The target is an ABM domain-containing protein from Bacillaceae.

Target sequence: MIQMIVQYEVKQNLLSQYHETIDIISSMLPDFEADMFSCSQSEERNIFIESFYVPTEAHYHALKKMRLSRNHSVFGILEDFVPGGLERIGFMAIKQKR

Starting antibody Fv, numbered sequentially along each chain: VH: DVQLQESGPSLVKPSQTLSLTCSVTGDSVSSDDWSWIRKFPGNRLEYMGYVLVFGKVHYNPSLKSRISITRDTSKNQYYLDLNSVTTEDTATYYCANRGLVYWGQGTLVTVSA VL: DIVLTQSPATLSVTPGNSVSLSCRASQSVGTFVHWYQQKSHESPRLLIKAASFRESGIPSRFSGSGSGTDFTLSINSVETEDFGMYFCQQIYQKIPTFGGGTKLEIK

Co-folded model of the target and the binder:
Amino acid sequence: MIQMIVQYEVKQNLLSQYHETIDIISSMLPDFEADMFSCSQSEERNIFIESFYVPTEAHYHALKKMRLSRNHSVFGILEDFVPGGLERIGFMAIKQKR
Amino acid sequence: DVQLQESGPSLVKPSQTLSLTCSVTGDSVSSDDWSWIRKFPGNRLEYMGYVLVFGKVHYNPSLKSRISITRDTSKNQYYLDLNSVTTEDTATYYCANRGLVYWGQGTLVTVSA
Amino acid sequence: DIVLTQSPATLSVTPGNSVSLSCRASQSVGTFVHWYQQKSHESPRLLIKAASFRESGIPSRFSGSGSGTDFTLSINSVETEDFGMYFCQQIYQKIPTFGGGTKLEIK
């Protein structure tokens, strides 16, 4: 079990569209066997932190690849929302004991 | 650098199964989500379904009793099977990634007695 | 099942003029509409993502707008290479649906 953390800043003028986008992203994550999705916003700047769990390191790496793809129909939308584009998204994998 | 190519019969008889192959180069079929789309005479597009990177499938509800999308990672191919075809299934069939950025050239399949 | 209705079905325009293409959804899809161009004997090409974001490499004369149920693709100063079919697609549902298309043709 891997906890996947995804962190990025969202452009101020796109926050409303971002909230719709994160709702669609959350609905897609079970397709990648992800579970327990949450997203929080830092009060300082518009930094958003997604957290969810995936079964294996292979799931983490595949999702990371897709999250960095401008060509993905949903994940690629963030290219326009994140200052500096998808390359500015931070990823962390936290292995769970079991 | 990702390229998709459809292959299969151009003529299928009613009540038979339409079977198409998409050959993928430039990426692994296990590294993305892959879809089938068709374009009917009169230019209407229909998203038929897709297979996810970990093997789960989603089908258009209008087709779910007739459609199967599978893949073979050793051949780097994925497949469409559409059962019990009628003349209304005559269309140009495209393979594409789920994001619809990479498309095959399309293959016309005619269903005719 | 979300139906997308595109109008007009055919739009005749002299190059240099501007046009707007309409896409109406049967229920709200937020901003989750993509626009595609398809020329004769070619695969569709993505133009606009999420109602208003131009895909990389798409000329600035293409722009999109709308949210909820009403969406517009605008082409300022149409060029001869712009003629062909235009489709909207909703990506709100897991299985996307397409509009019926608008044919852009030379007047």
């Amino acid at each position: 079990m891997i906890q996947m953390i995804v962190q990025y800043e969202v452009k101020q003028n796109l926050l409303s569209q971002y909230h719709e986008t994160i709702d669609i992203i959350s609905s897609m994550l079970p397709d990648f066997e992800a579970d327990m999705f949450s997203c929080s916003q830092s009060e300082e700047r518009n930094i958003f932190i997604e957290s969810f769990y995936v079964p294996t390191e292979a799931h983490y790496h595949a999702l990371k690849k897709m999250r960095l793809s401008r060509n993905h129909s949903v994940f690629g939308i963030l290219e326009d929302f994140v200052p500096g584009g998808l390359e500015r998204i931070g990823f962390m994998a936290i292995k769970q004991k079991r | 650098d990702v390229q998709l190519q459809e292959s299969g019969p151009s003529l299928v008889k009613p009540s038979q199964t339409l079977s198409l192959t998409c050959s993928v180069t430039g990426d692994s079929v296990s590294s993305d989500d892959w879809s089938w789309i068709r374009k009917f005479p009169g230019n209407r597009l229909e998203y038929m379904g897709y297979v996810l990177v970990f093997g789960k499938v989603h089908y258009n509800p209008s087709l779910k009793s007739r459609i199967s999308i599978t893949r073979d990672t050793s051949k780097n191919q994925y497949y469409l099977d559409l059962n019990s075809v009628t003349t209304e299934d005559t269309a140009t069939y495209y393979c594409a990634n789920r994001g619809l950025v990479y498309w095959g050239q399309g293959t016309l399949v005619t269903v005719s007695a | 099942d979300i139906v997308l209705t595109q109008s007009p079905a055919t739009l005749s325009v002299t190059p240099g003029n501007s046009v707007s293409l309409s896409c109406r959804a049967s229920q709200s899809v937020g901003t989750f509409v993509h626009w595609y161009q398809q020329k004769s004997h070619e695969s569709p090409r993505l133009l606009i993502k999420a109602a208003s974001f131009r895909e990389s490499g798409i000329p600035s004369r293409f722009s999109g707008s709308g949210s909820g149920t009403d969406f517009t693709l605008s082409i300022n100063s149409v060029e001869t290479e712009d003629f062909g079919m235009y489709f909207c697609q909703q990506i709100y549902q897991k299985i996307p649906t397409f509009g019926g298309g608008t044919k852009l043709e030379i007047k």

All structures here are computed, and every change in binding is a prediction drawn from the modelled interface rather than a measurement.

The first round is VH p.Val53Ile, at a CDR-H2 valine resting against target Phe32. The variant is predicted to bind about as well as the starting design, which remains the incumbent. Isoleucine keeps Phe32 and also reaches target Ala62 and Met66, so the patch seems to have room for a larger hydrophobic group without rewarding it.

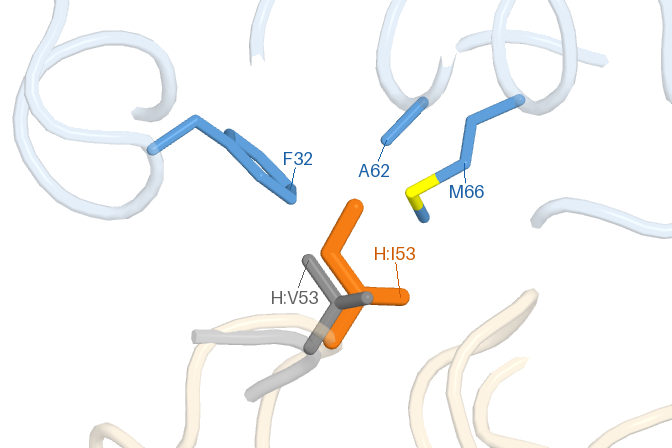
VH p.Val53Ile beside target Phe32, Ala62 and Met66, with the old side chain gray, the new one orange and target residues blue. Each close-up shows one of several predicted models, with close polar atoms joined by dashes; the text goes by what most predictions agree on, which may be fewer bonds.

Next comes VH p.Ser31Ala in CDR-H1, where the serine only grazes target Lys65. Predicted binding hardly moves, and the serine stays. Alanine makes the same glancing contact, suggesting that the hydroxyl contributes little.

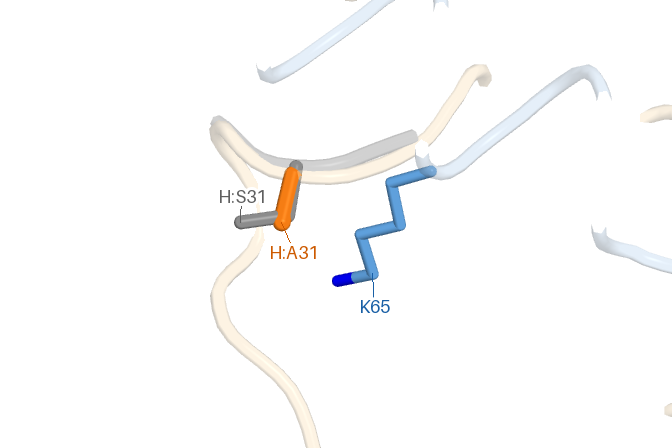
VH p.Ser31Ala with target Lys65.

VH p.Tyr50His replaces a CDR-H2 tyrosine that just brushes target Asp31. This design is predicted to bind better and becomes the incumbent. Histidine has no consistent target contact itself, but its neighbours gain some: VH Val53 with target Met66, VH Phe54 with target Phe32, and VH Lys56 more closely with target Asp31. The smaller ring may let the loop settle against the target.

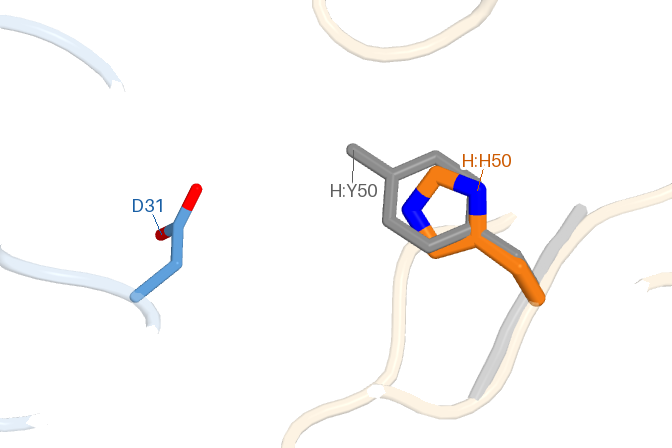
VH p.Tyr50His with target Asp31.

On the other chain, VL p.Ala50Ser changes a CDR-L2 alanine lying against target Ile77. The prediction is essentially unchanged, so alanine is retained. Serine preserves the Ile77 contact, and its backbone hydrogen-bonds to target Gln17. Either small residue appears to fit.

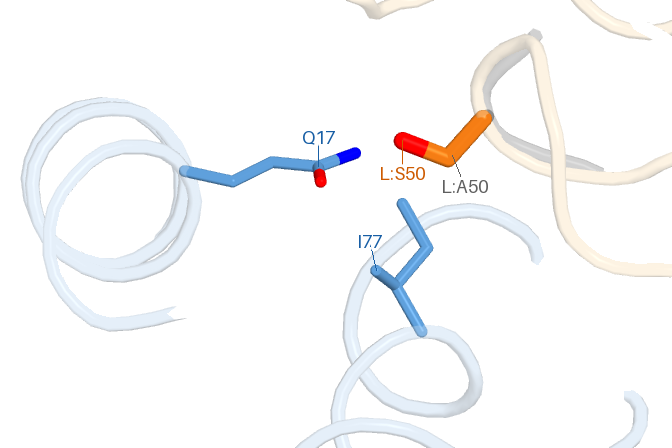
VL p.Ala50Ser with target Gln17 and Ile77.

VL p.Glu55Asn, also in CDR-L2, replaces a glutamate at the fringe of target Asn71. Predicted binding improves, and the substitution is carried forward. The asparagine hydrogen-bonds to Asn71, VH Gly99 forms a backbone-to-backbone hydrogen bond with target Ser73, VL His34 closes in on Ser73, and VH Arg98 pairs with target Asp31. Some hydrophobic contacts of VH Val53 and VH Phe54 are lost. A neutral amide, able to both donate and accept hydrogen bonds, probably suits this polar target loop better than a carboxylate.

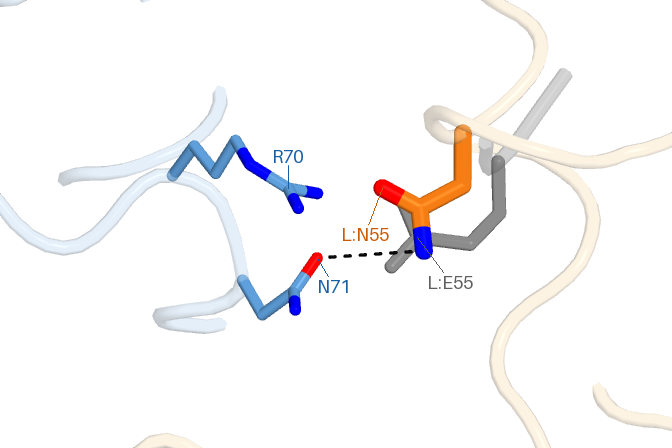
VL p.Glu55Asn with target Arg70 and Asn71.

VL p.His34Leu alters a CDR-L1 histidine that hydrogen-bonds to the backbone of target Ser73 and leans on both Ser73 and target Ile77. The result is predicted to bind far worse, and histidine stays. Leucine still touches Ser73 but cannot supply the hydrogen bond and loses Ile77, while VL Asn55 lets go of target Asn71. The likely lesson is that a backbone polar group in the interface needs a partner that a purely hydrophobic side chain cannot provide.

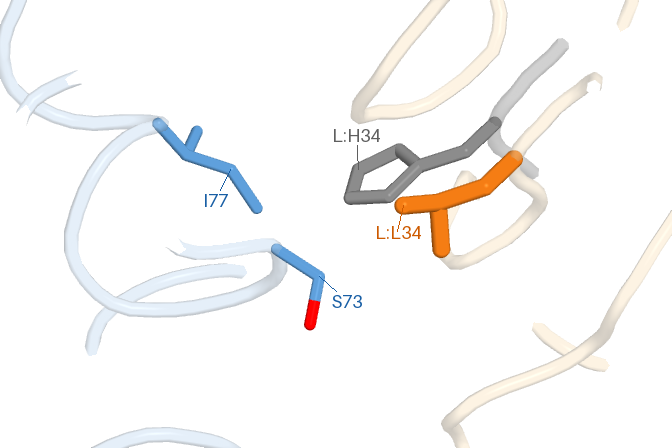
VL p.His34Leu with target Ser73 and Ile77.

Back in CDR-H2, VH p.Phe54Arg swaps out an aromatic ring that sits against target His59. Predicted binding falls sharply, so the incumbent stands. Arginine leaves His59 for a salt bridge with target Glu33, while VH Val53 loses target Phe32 and VH Ser31 loses a hydrogen bond it now has with target Lys65. An exposed charge pair is apparently a poor trade for that packing.

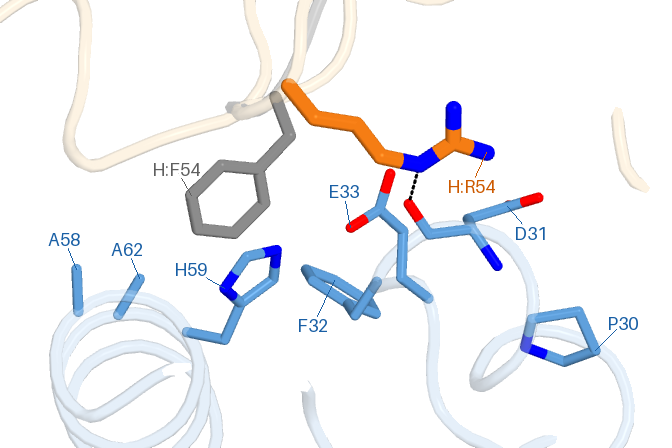
VH p.Phe54Arg with target residues including Phe32, Glu33, His59 and Ala62.

VL p.Lys49Arg changes a framework lysine that forms a salt bridge with target Asp80 and hydrogen-bonds to the backbone of target Gly76. The variant is predicted to bind worse and is dropped. Arginine keeps both interactions and adds a hydrogen bond to the backbone of target Arg70, but the bonds from VL Asn55 to target Asn71 and from VH Ser31 to target Lys65 disappear. Its bulkier tip may shift the surrounding fit.

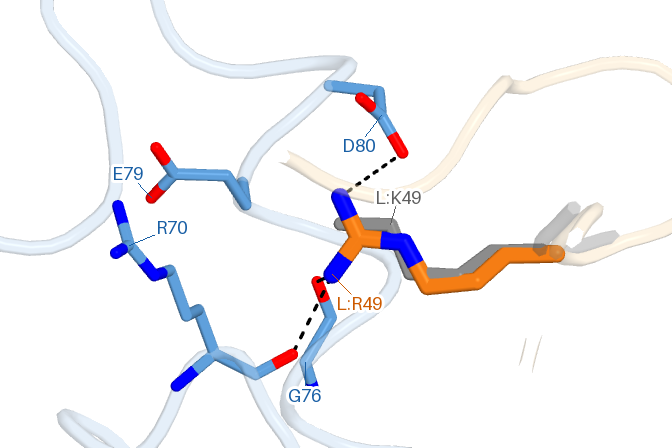
VL p.Lys49Arg with target Arg70, Gly76, Glu79 and Asp80.

With VH p.Leu52Asn, the residue replaced is a CDR-H2 leucine nestled against target Asp31. Binding is predicted to be worse, and leucine is kept. Asparagine hydrogen-bonds to the Asp31 backbone, and VH His58 also bonds to that residue. Across the interface, however, hydrogen bonds to target Asn71, Ser73 and Gly76 are lost. Exchanging packing for polar contacts here may tilt the binder away from them.

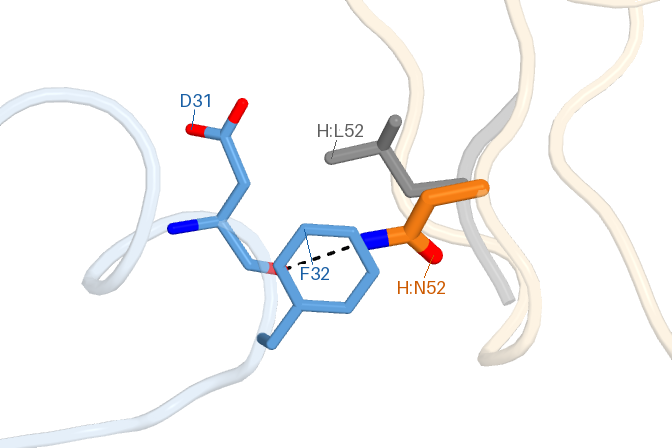
VH p.Leu52Asn with target Asp31 and Phe32.

VL p.Lys49His returns to the lysine that engages target Asp80 and the Gly76 backbone. Much weaker binding is predicted, and the incumbent is unchanged. Histidine offers Asp80 a hydrogen bond in place of the salt bridge and misses Gly76, while VL Phe53 loses target Gln17. Being shorter and mostly uncharged, it probably cannot do the lysine's job.

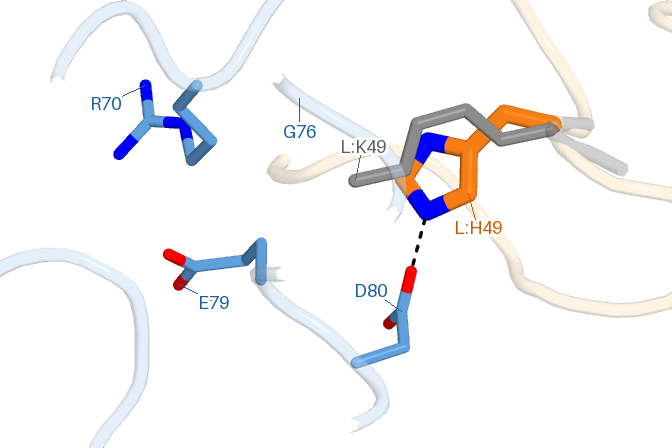
VL p.Lys49His with target Arg70, Gly76, Glu79 and Asp80.

In CDR-L2, VL p.Ser56Gln lengthens a side chain that only skims target Arg70. The two designs are predicted to bind about equally, so serine remains. Glutamine lies along Arg70 and hydrogen-bonds to it, but a bond between flexible side chains at the rim may be worth little more than their bonds to water.

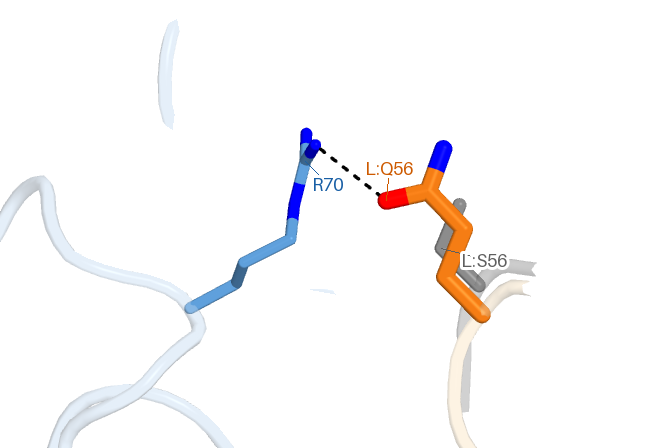
VL p.Ser56Gln with target Arg70.

VH p.Ser31Arg revisits the CDR-H1 serine, which in the incumbent hydrogen-bonds to target Lys65. Predicted binding stays level, and the substitution is not adopted. Arginine makes only faint contact with Lys65 and target Met66, and VL Phe32 loses target Ile77. Together with the alanine result, this suggests a permissive position whose hydrogen bond is dispensable.

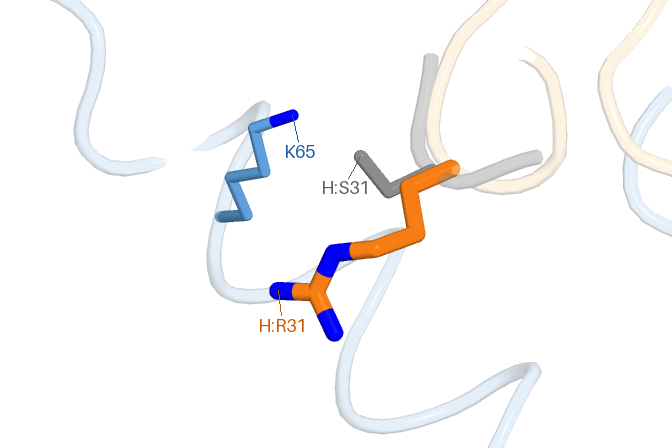
VH p.Ser31Arg with target Lys65.

VL p.Lys49Tyr puts an aromatic ring in place of the lysine bonded to target Gly76 and Asp80. This variant is predicted to bind far worse and is set aside. Its placement on the target is too uncertain for any contacts to be read. Across the three replacements, keeping the positive charge costs least, which suggests that the site wants both the charge and the slim shape of lysine.

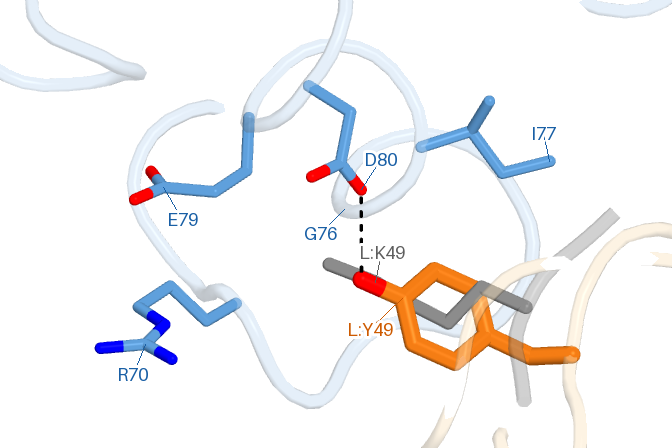
VL p.Lys49Tyr with target Arg70, Gly76, Ile77, Glu79 and Asp80.

VL p.Phe53Tyr adds a hydroxyl to a CDR-L2 ring surrounded by target Leu14, Gln17, Asp80 and Phe81. The predicted loss of binding is large, and phenylalanine stays. Tyrosine holds on to Asp80 and Phe81 and hydrogen-bonds to Gln17, but no longer packs with Gln17 or Leu14. The pocket seems too snug and hydrophobic to take a polar tip.

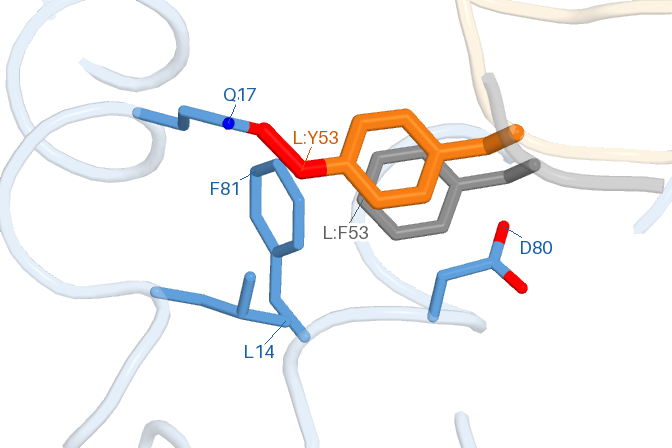
VL p.Phe53Tyr with target Leu14, Gln17, Asp80 and Phe81.

At VL p.Thr31His in CDR-L1, the original threonine touches and hydrogen-bonds to target Gln17. No real change in binding is predicted, so threonine is retained. Histidine rests against Gln17 and target Glu20 and hydrogen-bonds to Glu20 and target Thr21. The old bond to Gln17 goes, as does that residue's contact with VL Phe53, so gains and losses may simply cancel.

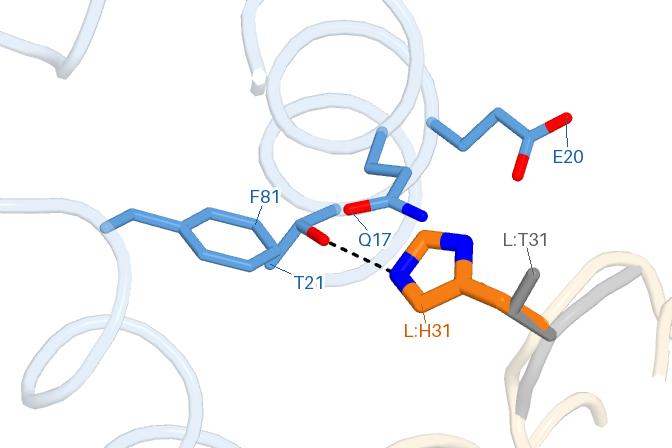
VL p.Thr31His with target Gln17, Glu20, Thr21 and Phe81.

VH p.Leu100Ser shrinks a CDR-H3 leucine that has only marginal contact with target Asn71. The design is predicted to bind worse and is not kept. Serine makes no lasting target contact, VH Arg98 loses its salt bridge with target Asp31, VH Gly99 loses its bond to target Ser73, and VL His34 no longer packs with Ser73. The leucine probably works by holding the loop in shape for its neighbours.

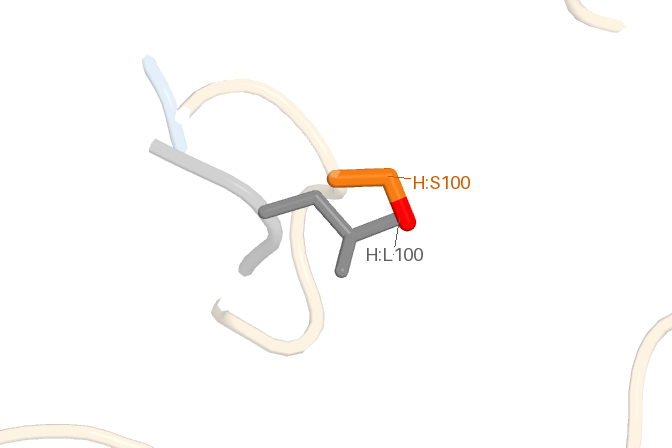
VH p.Leu100Ser, with no target residue near enough to be drawn.

VL p.Gly30Lys places a side chain on a CDR-L1 glycine that sits just within reach of target Glu20. The prediction is for better binding, making this the incumbent. Lysine lies against Glu20, and VH Val53 regains target Met66. No salt bridge is modelled, so the benefit may come from added contact surface and a looser attraction to the acidic side chain.

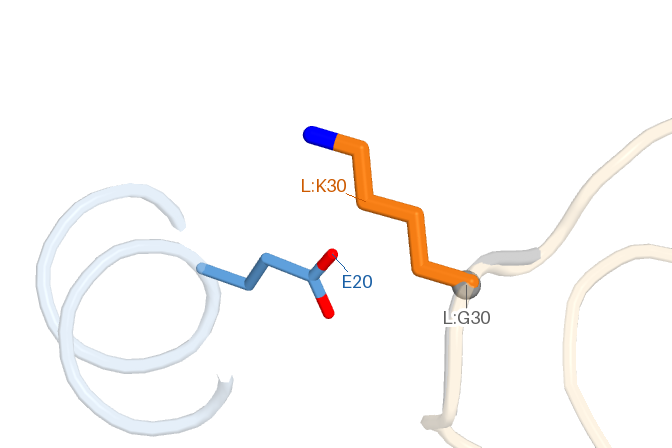
VL p.Gly30Lys with target Glu20.

The best design overall carries VH p.Tyr50His and VL p.Gly30Lys + p.Glu55Asn. It is predicted to bind far better than the starting design, with a confidently modelled interface.

Final sequence: VH: DVQLQESGPSLVKPSQTLSLTCSVTGDSVSSDDWSWIRKFPGNRLEYMGHVLVFGKVHYNPSLKSRISITRDTSKNQYYLDLNSVTTEDTATYYCANRGLVYWGQGTLVTVSA VL: DIVLTQSPATLSVTPGNSVSLSCRASQSVKTFVHWYQQKSHESPRLLIKAASFRNSGIPSRFSGSGSGTDFTLSINSVETEDFGMYFCQQIYQKIPTFGGGTKLEIK

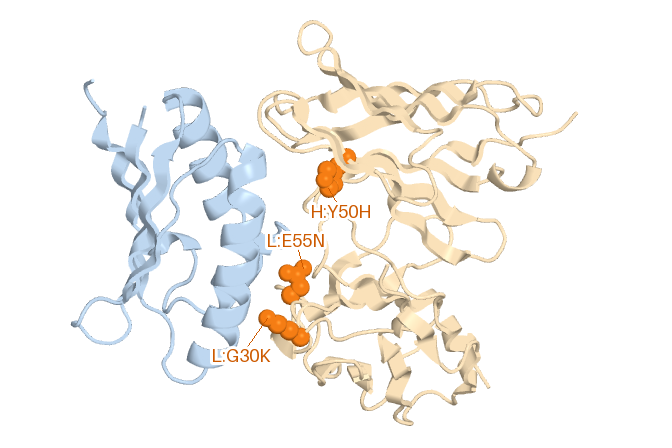
The whole final complex, with the target pale blue, the binder pale orange and the side chains that differ from the start as orange spheres.

For this target, the predictions favor keeping three VL anchors: a lysine at 49 for target Asp80, a histidine at 34 for the target Ser73 backbone and Ile77, and a phenylalanine at 53 for the pocket around target Leu14 and Phe81. On VH, they favor hydrophobic Leu52 and Phe54 against target Asp31 and His59, with Leu100 apparently supporting CDR-H3. Other modelled contacts go untested, including VL Phe32 against target Ile24 and Ile77, and salt bridges from VH Lys56 and VL Lys94 to target Asp31 and from VH Asp27 to target Lys65.

The predicted gains come from positions that initially have little contact: histidine at VH 50, lysine at VL 30 near target Glu20, and a neutral amide at VL 55, although its hydrogen bond to target Asn71 does not persist in the final model. VH 31 and 53 and VL 31, 50 and 56 tolerate the substitutions tried without benefit. The predictions argue against replacing the anchors, even with close relatives, and against giving up hydrophobic packing for a new hydrogen bond or salt bridge.